# Shaping a minibinder against MraZ

A methionine, set between arginines on a helix, gave this site its character: a greasy side chain amid positive charge. It belonged to the target, the transcriptional regulator MraZ from Pseudomonadota, and facing it was a 77-residue minibinder built around two helices. All structures here were computed, and each verdict reflects how a predicted interface was rated, not a measured affinity.

Target sequence: MFRGISNLNVDTKGRIAIPSRYRESIQQSASGQMVVTVDHTDHCLLVYAMDEWINVERTLMRLPNMNRSVRNMQRLVLGHASEVELDSQGRIRLSPPLREYAGIEKASVLVGQANKFELWDEGTWLAQRDSWIAEAQANLETDDVLSQVSL

Starting binder: SPFSASELESMMAMAERRFDSLERELEEAKREIRRARRRGDSRALRSAQRRRKAIFAALRALVPIYMALFDELEEYQ

Predicted structure:
């Protein structure tokens, strides 16, 4: 189960280092094999260990009553899926099309979401987080958000 | 398409059964990995890990085949 938020940088070769606290689990369950794809709703990437991605694929293949809209969403998610593997330093490579989709240049945020990660451009993440906070707190101030991110 | 709708449906059902069979093989490979770790048997562990990787590859290869069959069948509707 993946929990937590991590600030990461994408290197000049398009790689991110998966936080060390997750690496042993991914090596044990999937031999370091992972899949990166797009989220069809938000402009972020979805990152799965291969064993969990197989579960996602099974679910997609067994959906009863697939309609055209659901099928097109599946084509986008499956069509952008890129198989990657943890290297000896725990890094995975993000292809240029995937980085472009998410608007990721360098500063990024990895968000644990139980069975997967979401990977966001940092600027996009902060703007989205400010939006959620503003909805919950009618008088959200920008300075409060910036001080909270440092926690 | 050179195939009838009935033939495509039969091929899709076969792909689903193959996926299920590969998933059962995957669970066997996972059990072999756990046993090899408990015994400290490095050779058995590496062999079982290679088998799991091969099964992952087979499962991954099957999905685009299934989706292509589904797309072909959709043209009859």
């Amino acid at each position: 189960m993946f929990r937590g938020i991590s600030n990461l940088n994408v290197d000049t070769k398009g790689r991110i280092a998966i936080p060390s606290r997750y690496r042993e689990s991914i090596q044990q369950s999937a031999s370091g094999q992972m899949v990166v794809t797009v989220d069809h709703t938000d402009h972020c990437l979805l990152v799965y260990a291969m064993d969990e991605w197989i579960n996602v694929e099974r679910t997609l293949m067994r959906l009863p009553n697939m309609n055209r809209s659901v099928r097109n969403m599946q084509r986008l998610v499956l069509g952008h899926a890129s198989e990657v593997e943890l290297d000896s330093q725990g890094r995975i490579r993000l292809s240029p099309p995937l980085r472009e989709y998410a608007g990721i240049e360098k500063a990024s945020v990895l968000v644990g979401q139980a069975n997967k990660f979401e990977l966001w451009d940092e600027g996009t993440w902060l703007a989205q987080r400010d939006s959620w906070i503003a909805e919950a707190q009618a008088n959200l101030e920008t300075d409060d958000v910036l001080s909270q991110v440092s926690l | 398409s050179p195939f009838s709708a009935s033939e495509l449906e039969s091929m899709m059902a076969m792909a689903e059964r193959r996926f299920d069979s590969l998933e059962r093989e995957l669970e066997e490979a996972k059990r072999e990995i756990r046993r090899a770790r408990r015994r400290g048997d490095s050779r058995a562990l590496r062999s079982a890990q290679r088998r799991r990787k091969a099964i992952f590859a087979a499962l991954r290869a099957l999905v685009p085949i299934y989706m292509a069959l589904f797309d072909e069948l959709e043209e009859y509707q």

Replacements were always made in the binder. Each design was built from, and compared with, the best one so far, called the incumbent.

## Along the second helix

The first design combined R37L, M67D and E74Y, and was predicted to weaken binding greatly. In the starting binder, R37 lay against target Q28, M67 against target R71 and L78, and E74 formed a salt bridge with target R75. The variant could not be placed confidently on the target. Putting a carboxylate beside a leucine may have been costly, but no replacement could be blamed individually.

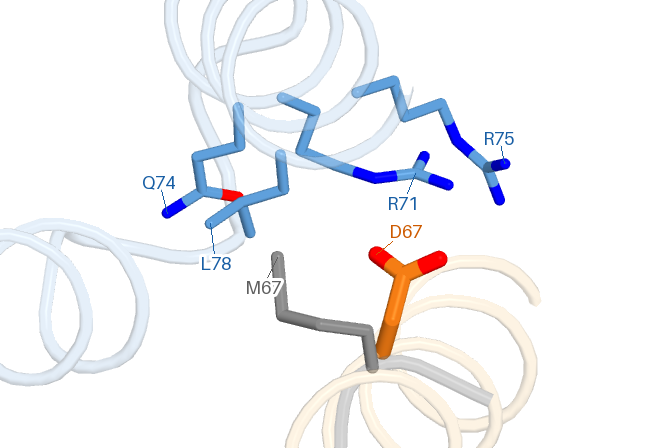
Binder M67D with target R71, Q74, R75 and L78, showing the old side chain in gray, the new one in orange and target residues in blue. Each close-up shows one of several predicted models, with close polar atoms joined by dashes; some don't hold up in repeat predictions, and the text doesn't count them.

F56M, on its own, was predicted to be strongly deleterious. The binder's phenylalanine had nestled among target A30, M50, D51 and I54, and with methionine no reliable complex emerged. Both side chains are hydrophobic, so the pocket probably favored the breadth and rigidity of a ring.

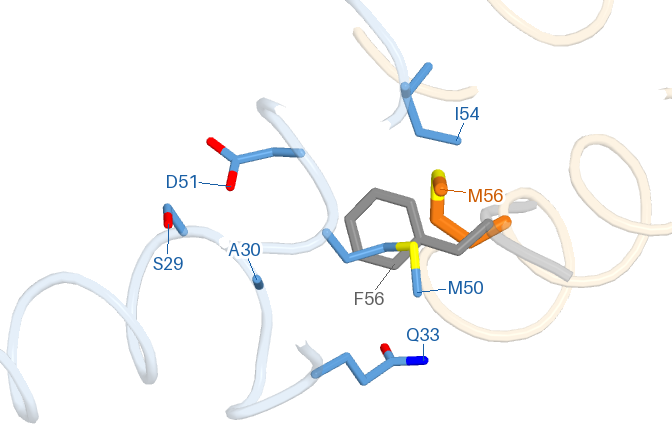
Binder F56M, laid onto the earlier design's pose, with target A30, M50, D51 and I54.

With R60Y came a large predicted weakening of binding. Binder R60 had done double duty, resting against target M50, W53 and I54 while forming salt bridges with E57 and E83. The tyrosine variant had no dependable pose. A neutral, rigid ring presumably could not replace a long, flexible cation between those acids.

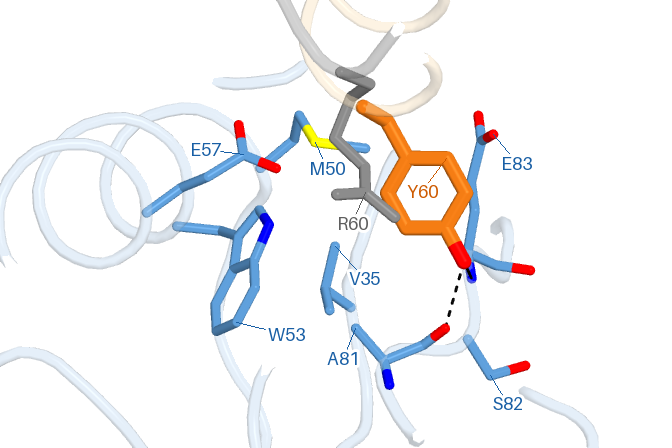
Binder R60Y near target M50, W53, E57 and E83.

Together, A29V, R52K and V63T were predicted to weaken binding severely. Binder A29 had made no lasting contact, V63 had touched target E57, and R52 had hydrogen-bonded to target S31 and the backbone of Q28 and S29. Lysine offers fewer hydrogen-bond donors than arginine, but with several changes and an uncertain pose, the cause remained open.

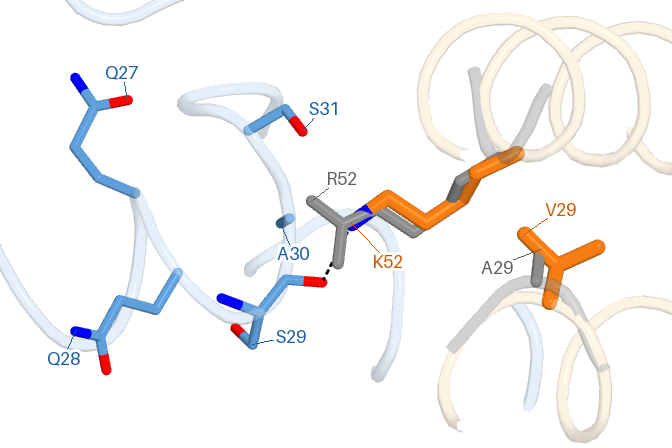
Binder R52K and A29V with the target stretch from Q27 to S31.

## The far end of the second helix

E74Q was predicted to be neutral. The binder's new glutamine gave up the salt bridge to target R75 and found no regular partner. Elsewhere, binder D20 paired with target R58, while E23 lost its close packing there and Y66 lost a hydrogen bond to the backbone of target M61. The R75 bridge appeared dispensable, as exposed ion pairs often are. The starting design remained the incumbent.

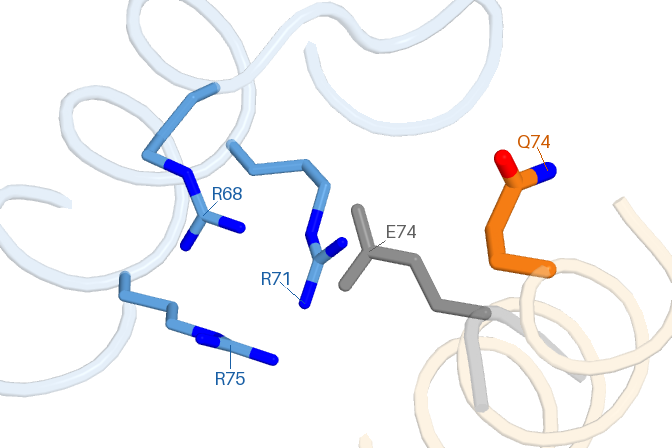
Binder E74Q beside target R68, R71 and R75.

The next design, F70K, was predicted to strengthen binding greatly. Phenylalanine had leaned on target M66 and R71. Lysine instead lay along target N65 and hydrogen-bonded to it and to the backbone of M61 and L63. Backbone carbonyls at the end of a helix often lack partners, so an amino group plausibly suited this spot better than a ring.

The binder's first helix also adjusted: E16 gained salt bridges to target R58 and R62, and D20 one to R58, although E23's packing and Y66's backbone hydrogen bond lapsed. F70K was carried forward in the new incumbent.

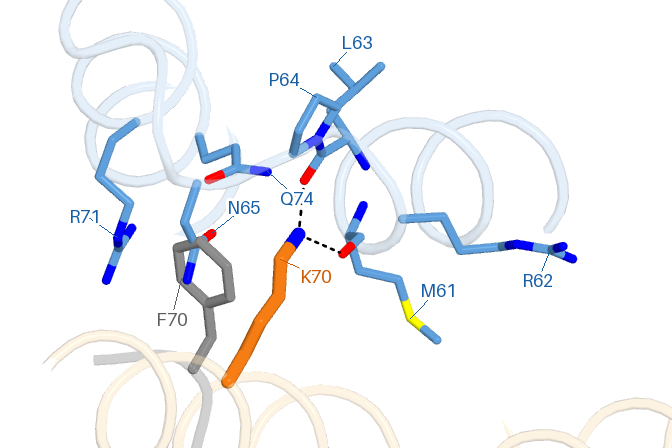
Binder F70K with target M61, L63, N65 and R71.

## The central patch and its edges

Combining S4T, E16L and K53I left predicted binding about unchanged. Binder position 4 stayed clear of the target. L16 traded glutamate's salt bridges with target R58 and R62 for a glancing touch on M61 and R62, and binder D20 lost its bridge to R58. I53 kept lysine's contact with target Q33 and added S31. Either those bridges contributed little or the new contacts offset them, and the incumbent stayed.

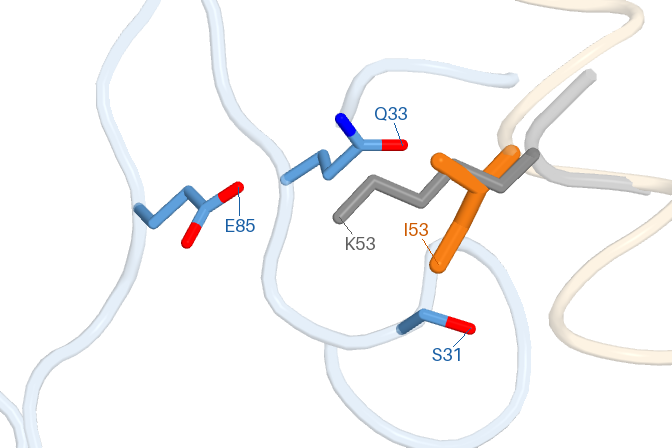
Binder K53I with target S31, Q33 and E85.

Q49S, F56V and M67Y were jointly predicted to be highly deleterious. Binder position 49 lost a faint contact with target S31. V56 reached only target M50, abandoning D51 and I54. Y67 did more than methionine had, adding target Q74 and L78 to its M61 contact and hydrogen-bonding to the backbone of L60 and M61.

Contacts also shifted elsewhere: binder K30 paired with target D51, while R52 lost its backbone hydrogen bonds. Given the earlier F56M result, the underfilled pocket was the likeliest culprit, though valine was never tested alone.

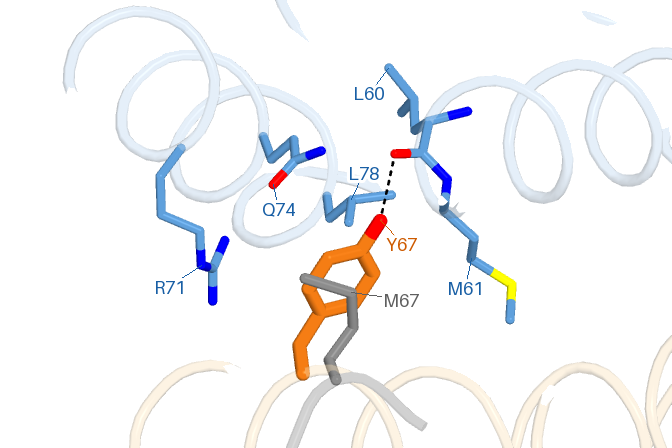
Binder M67Y among target L60, M61, R71, Q74 and L78.

For L59F, E74D and Q77N, the predicted effect was neutral. Binder F59 kept leucine's contact with target I54 and extended to R58. D74 hydrogen-bonded to target N65, which glutamate had merely grazed, and position 77 stayed out of contact. Extra contacts did not add up to a better design, and none of these replacements was kept.

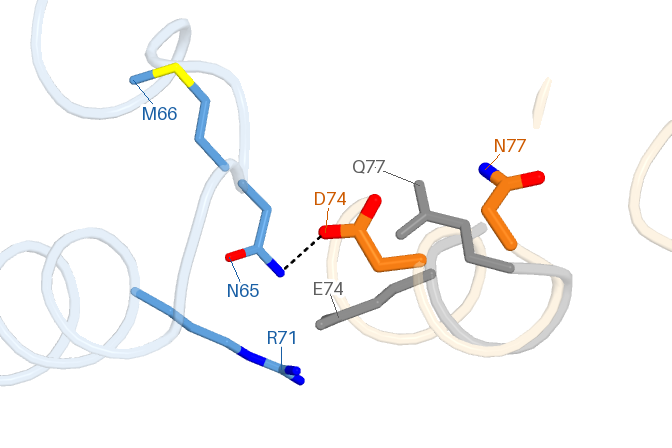
Binder E74D and Q77N with target N65, M66 and R71.

F56M, now tried alongside K70, was again predicted to weaken binding sharply. This time a pose was available: the binder's methionine still touched target M50 and D51 but no longer I54. Valine had also missed I54, suggesting that the ring mattered because it spanned the pocket.

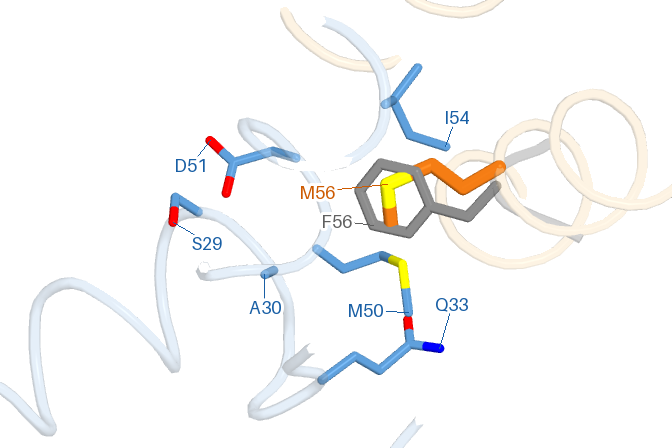
Binder F56M with target Q33, M50, D51 and I54.

F19A was predicted to be severely deleterious. From the binder's first helix, F19 had covered target M61 and part of R58, and the alanine variant yielded no trustworthy complex. A methyl group probably left too much of that surface uncovered. Arginine's long hydrocarbon stem can support a ring despite the charge at its tip.

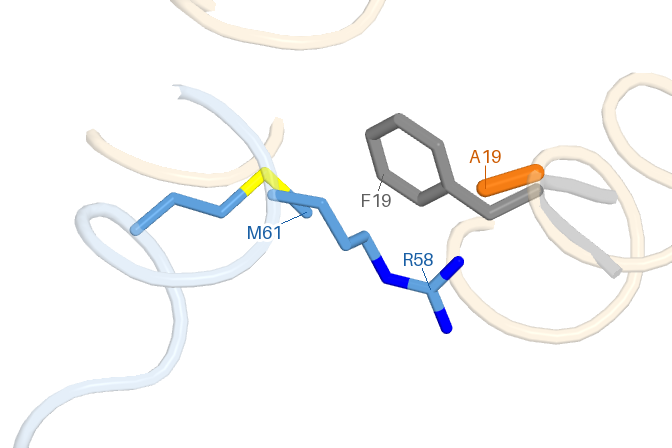
Binder F19A, laid onto the earlier design's pose, with target R58 and M61.

## The polar rim

Q77R made no appreciable difference to predicted binding. Neither side chain at the binder's C-terminus held a contact with the target, so the added charge apparently had little to act on.

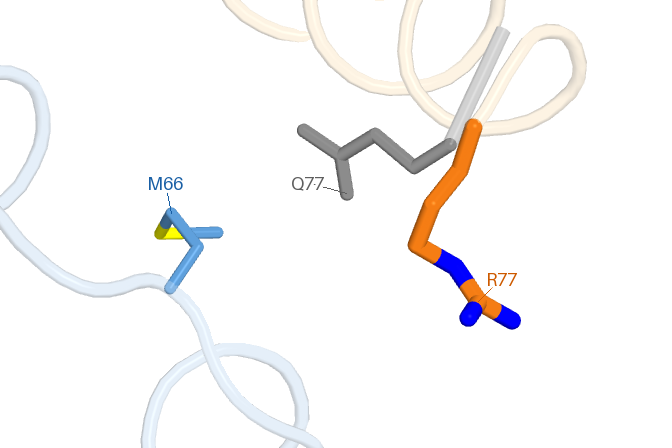
Binder Q77R shown with target M66.

The design carrying E23D, Y66F and D71N was predicted to weaken binding. Binder D23 preserved the salt bridge to target R58, and F66 still lay against target M61. N71, however, exchanged a salt bridge with target R71 for a hydrogen bond to N65, and binder E16 and F19 both lost contact with R58. Looser engagement of these arginines may explain the decline, but the replacements could not be separated.

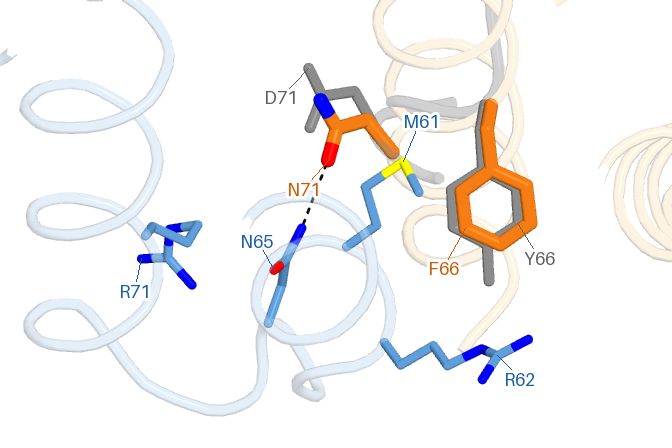
Binder D71N and Y66F with target M61, R62, N65 and R71.

A large loss of binding was predicted for R37K, Q49F and R60K. Binder K37 hydrogen-bonded to target Q28, where arginine had rested, and F49 only skimmed Q28 and S31. K60 kept the salt bridge to target E83, added one to E57, and swapped contact with M50 for I54. These contacts did not explain so large a decline. Arginine's flat guanidinium group may have mattered at position 60, since tyrosine had also fared poorly, but that remained an inference.

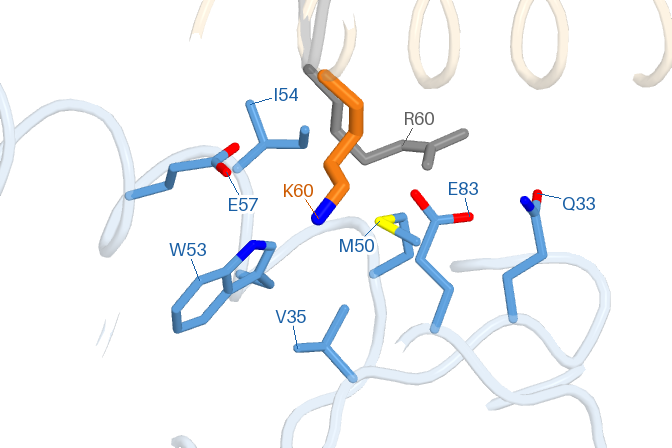
Binder R60K among target M50, W53, I54, E57 and E83.

R52H was predicted to be neutral. The binder's histidine retained the contact with target A30 and the hydrogen bond to S31, but dropped those to the backbone of Q28 and S29. Binder E23 and K53 picked up contacts with target R58 and S31, respectively. Arginine thus seemed replaceable here, a caution against blaming R52K for the earlier combined result.

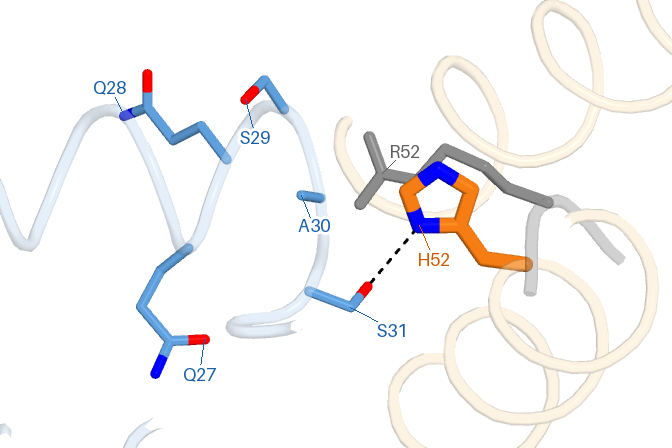
Binder R52H along target Q28, S29, A30 and S31.

## Around target R58 and M61

Predicted binding held steady with D20E. The longer binder side chain lost aspartate's salt bridge to target R58 and settled on no other partner. With binder E16 and E23 also serving that arginine, the bridge was probably redundant. The incumbent still carried only F70K.

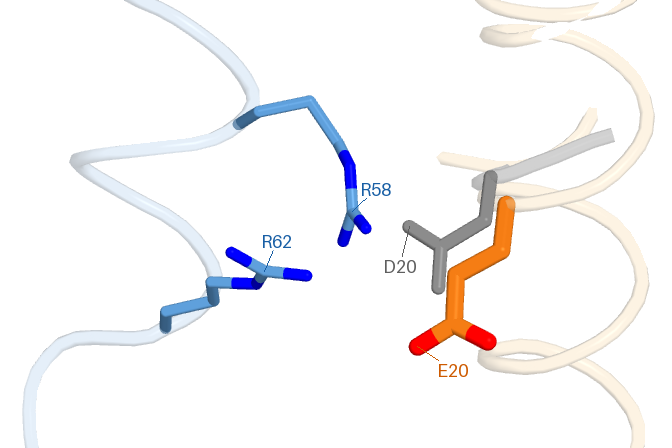
Binder D20E near target R58 and R62.

E16L, V63T and M67F together were predicted to strengthen binding. Binder L16 surrendered the salt bridges to target R58 and R62 and settled against M61. T63 lost valine's contact with M61 but stayed against target E57, adding a hydrogen bond through its hydroxyl. F67 covered target L60 and L78 as well as M61, the only residue methionine had reached.

Binder Y66 regained its backbone hydrogen bond to target M61 and E23 its packing against R58, while K70 lost its bond to M61 and D20 its bridge to R58. Fuller burial of the hydrophobic patch was a plausible explanation, but no replacement earned individual credit: E16L had also appeared in a neutral design, and V63T in a strongly deleterious one. All three were kept.

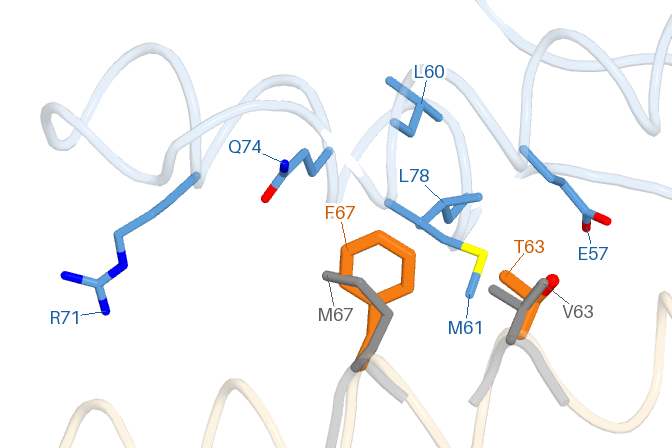
Binder M67F and V63T with target E57, L60, M61 and L78.

## What the target wants from a binder

The best design overall carried E16L, V63T, M67F and F70K. Its interface was modelled confidently, and it was predicted to bind much more strongly than the starting design.

Final binder: SPFSASELESMMAMALRRFDSLERELEEAKREIRRARRRGDSRALRSAQRRRKAIFAALRALTPIYFALKDELEEYQ

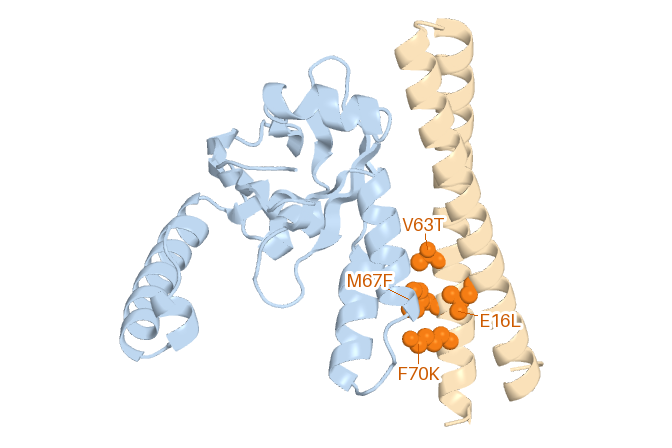
The whole final complex, with the target in pale blue, the binder in pale orange and side chains that differ from the start as orange spheres.

The predictions favored aromatic anchors at binder F56, spanning target M50 to I54, and F19, covering target R58 and M61. They also favored binder R60 beside target M50 and E83, and lysine at position 70, donating hydrogen bonds to the target backbone around L63. As a group, binder L16 and F67 around target M61 and a hydroxyl at position 63 facing target E57 were predicted to be beneficial.

Binder positions 20, 52, 74 and 77 tolerated the single replacements tried, so individual polar contacts on the rim appeared negotiable. With less certainty, the predictions favored keeping binder D71 near target R71 and R75, and avoiding an acid at position 67. Above all, they argued against shrinking F19, trading the ring of F56 for an aliphatic side chain, or giving up the arginine at position 60.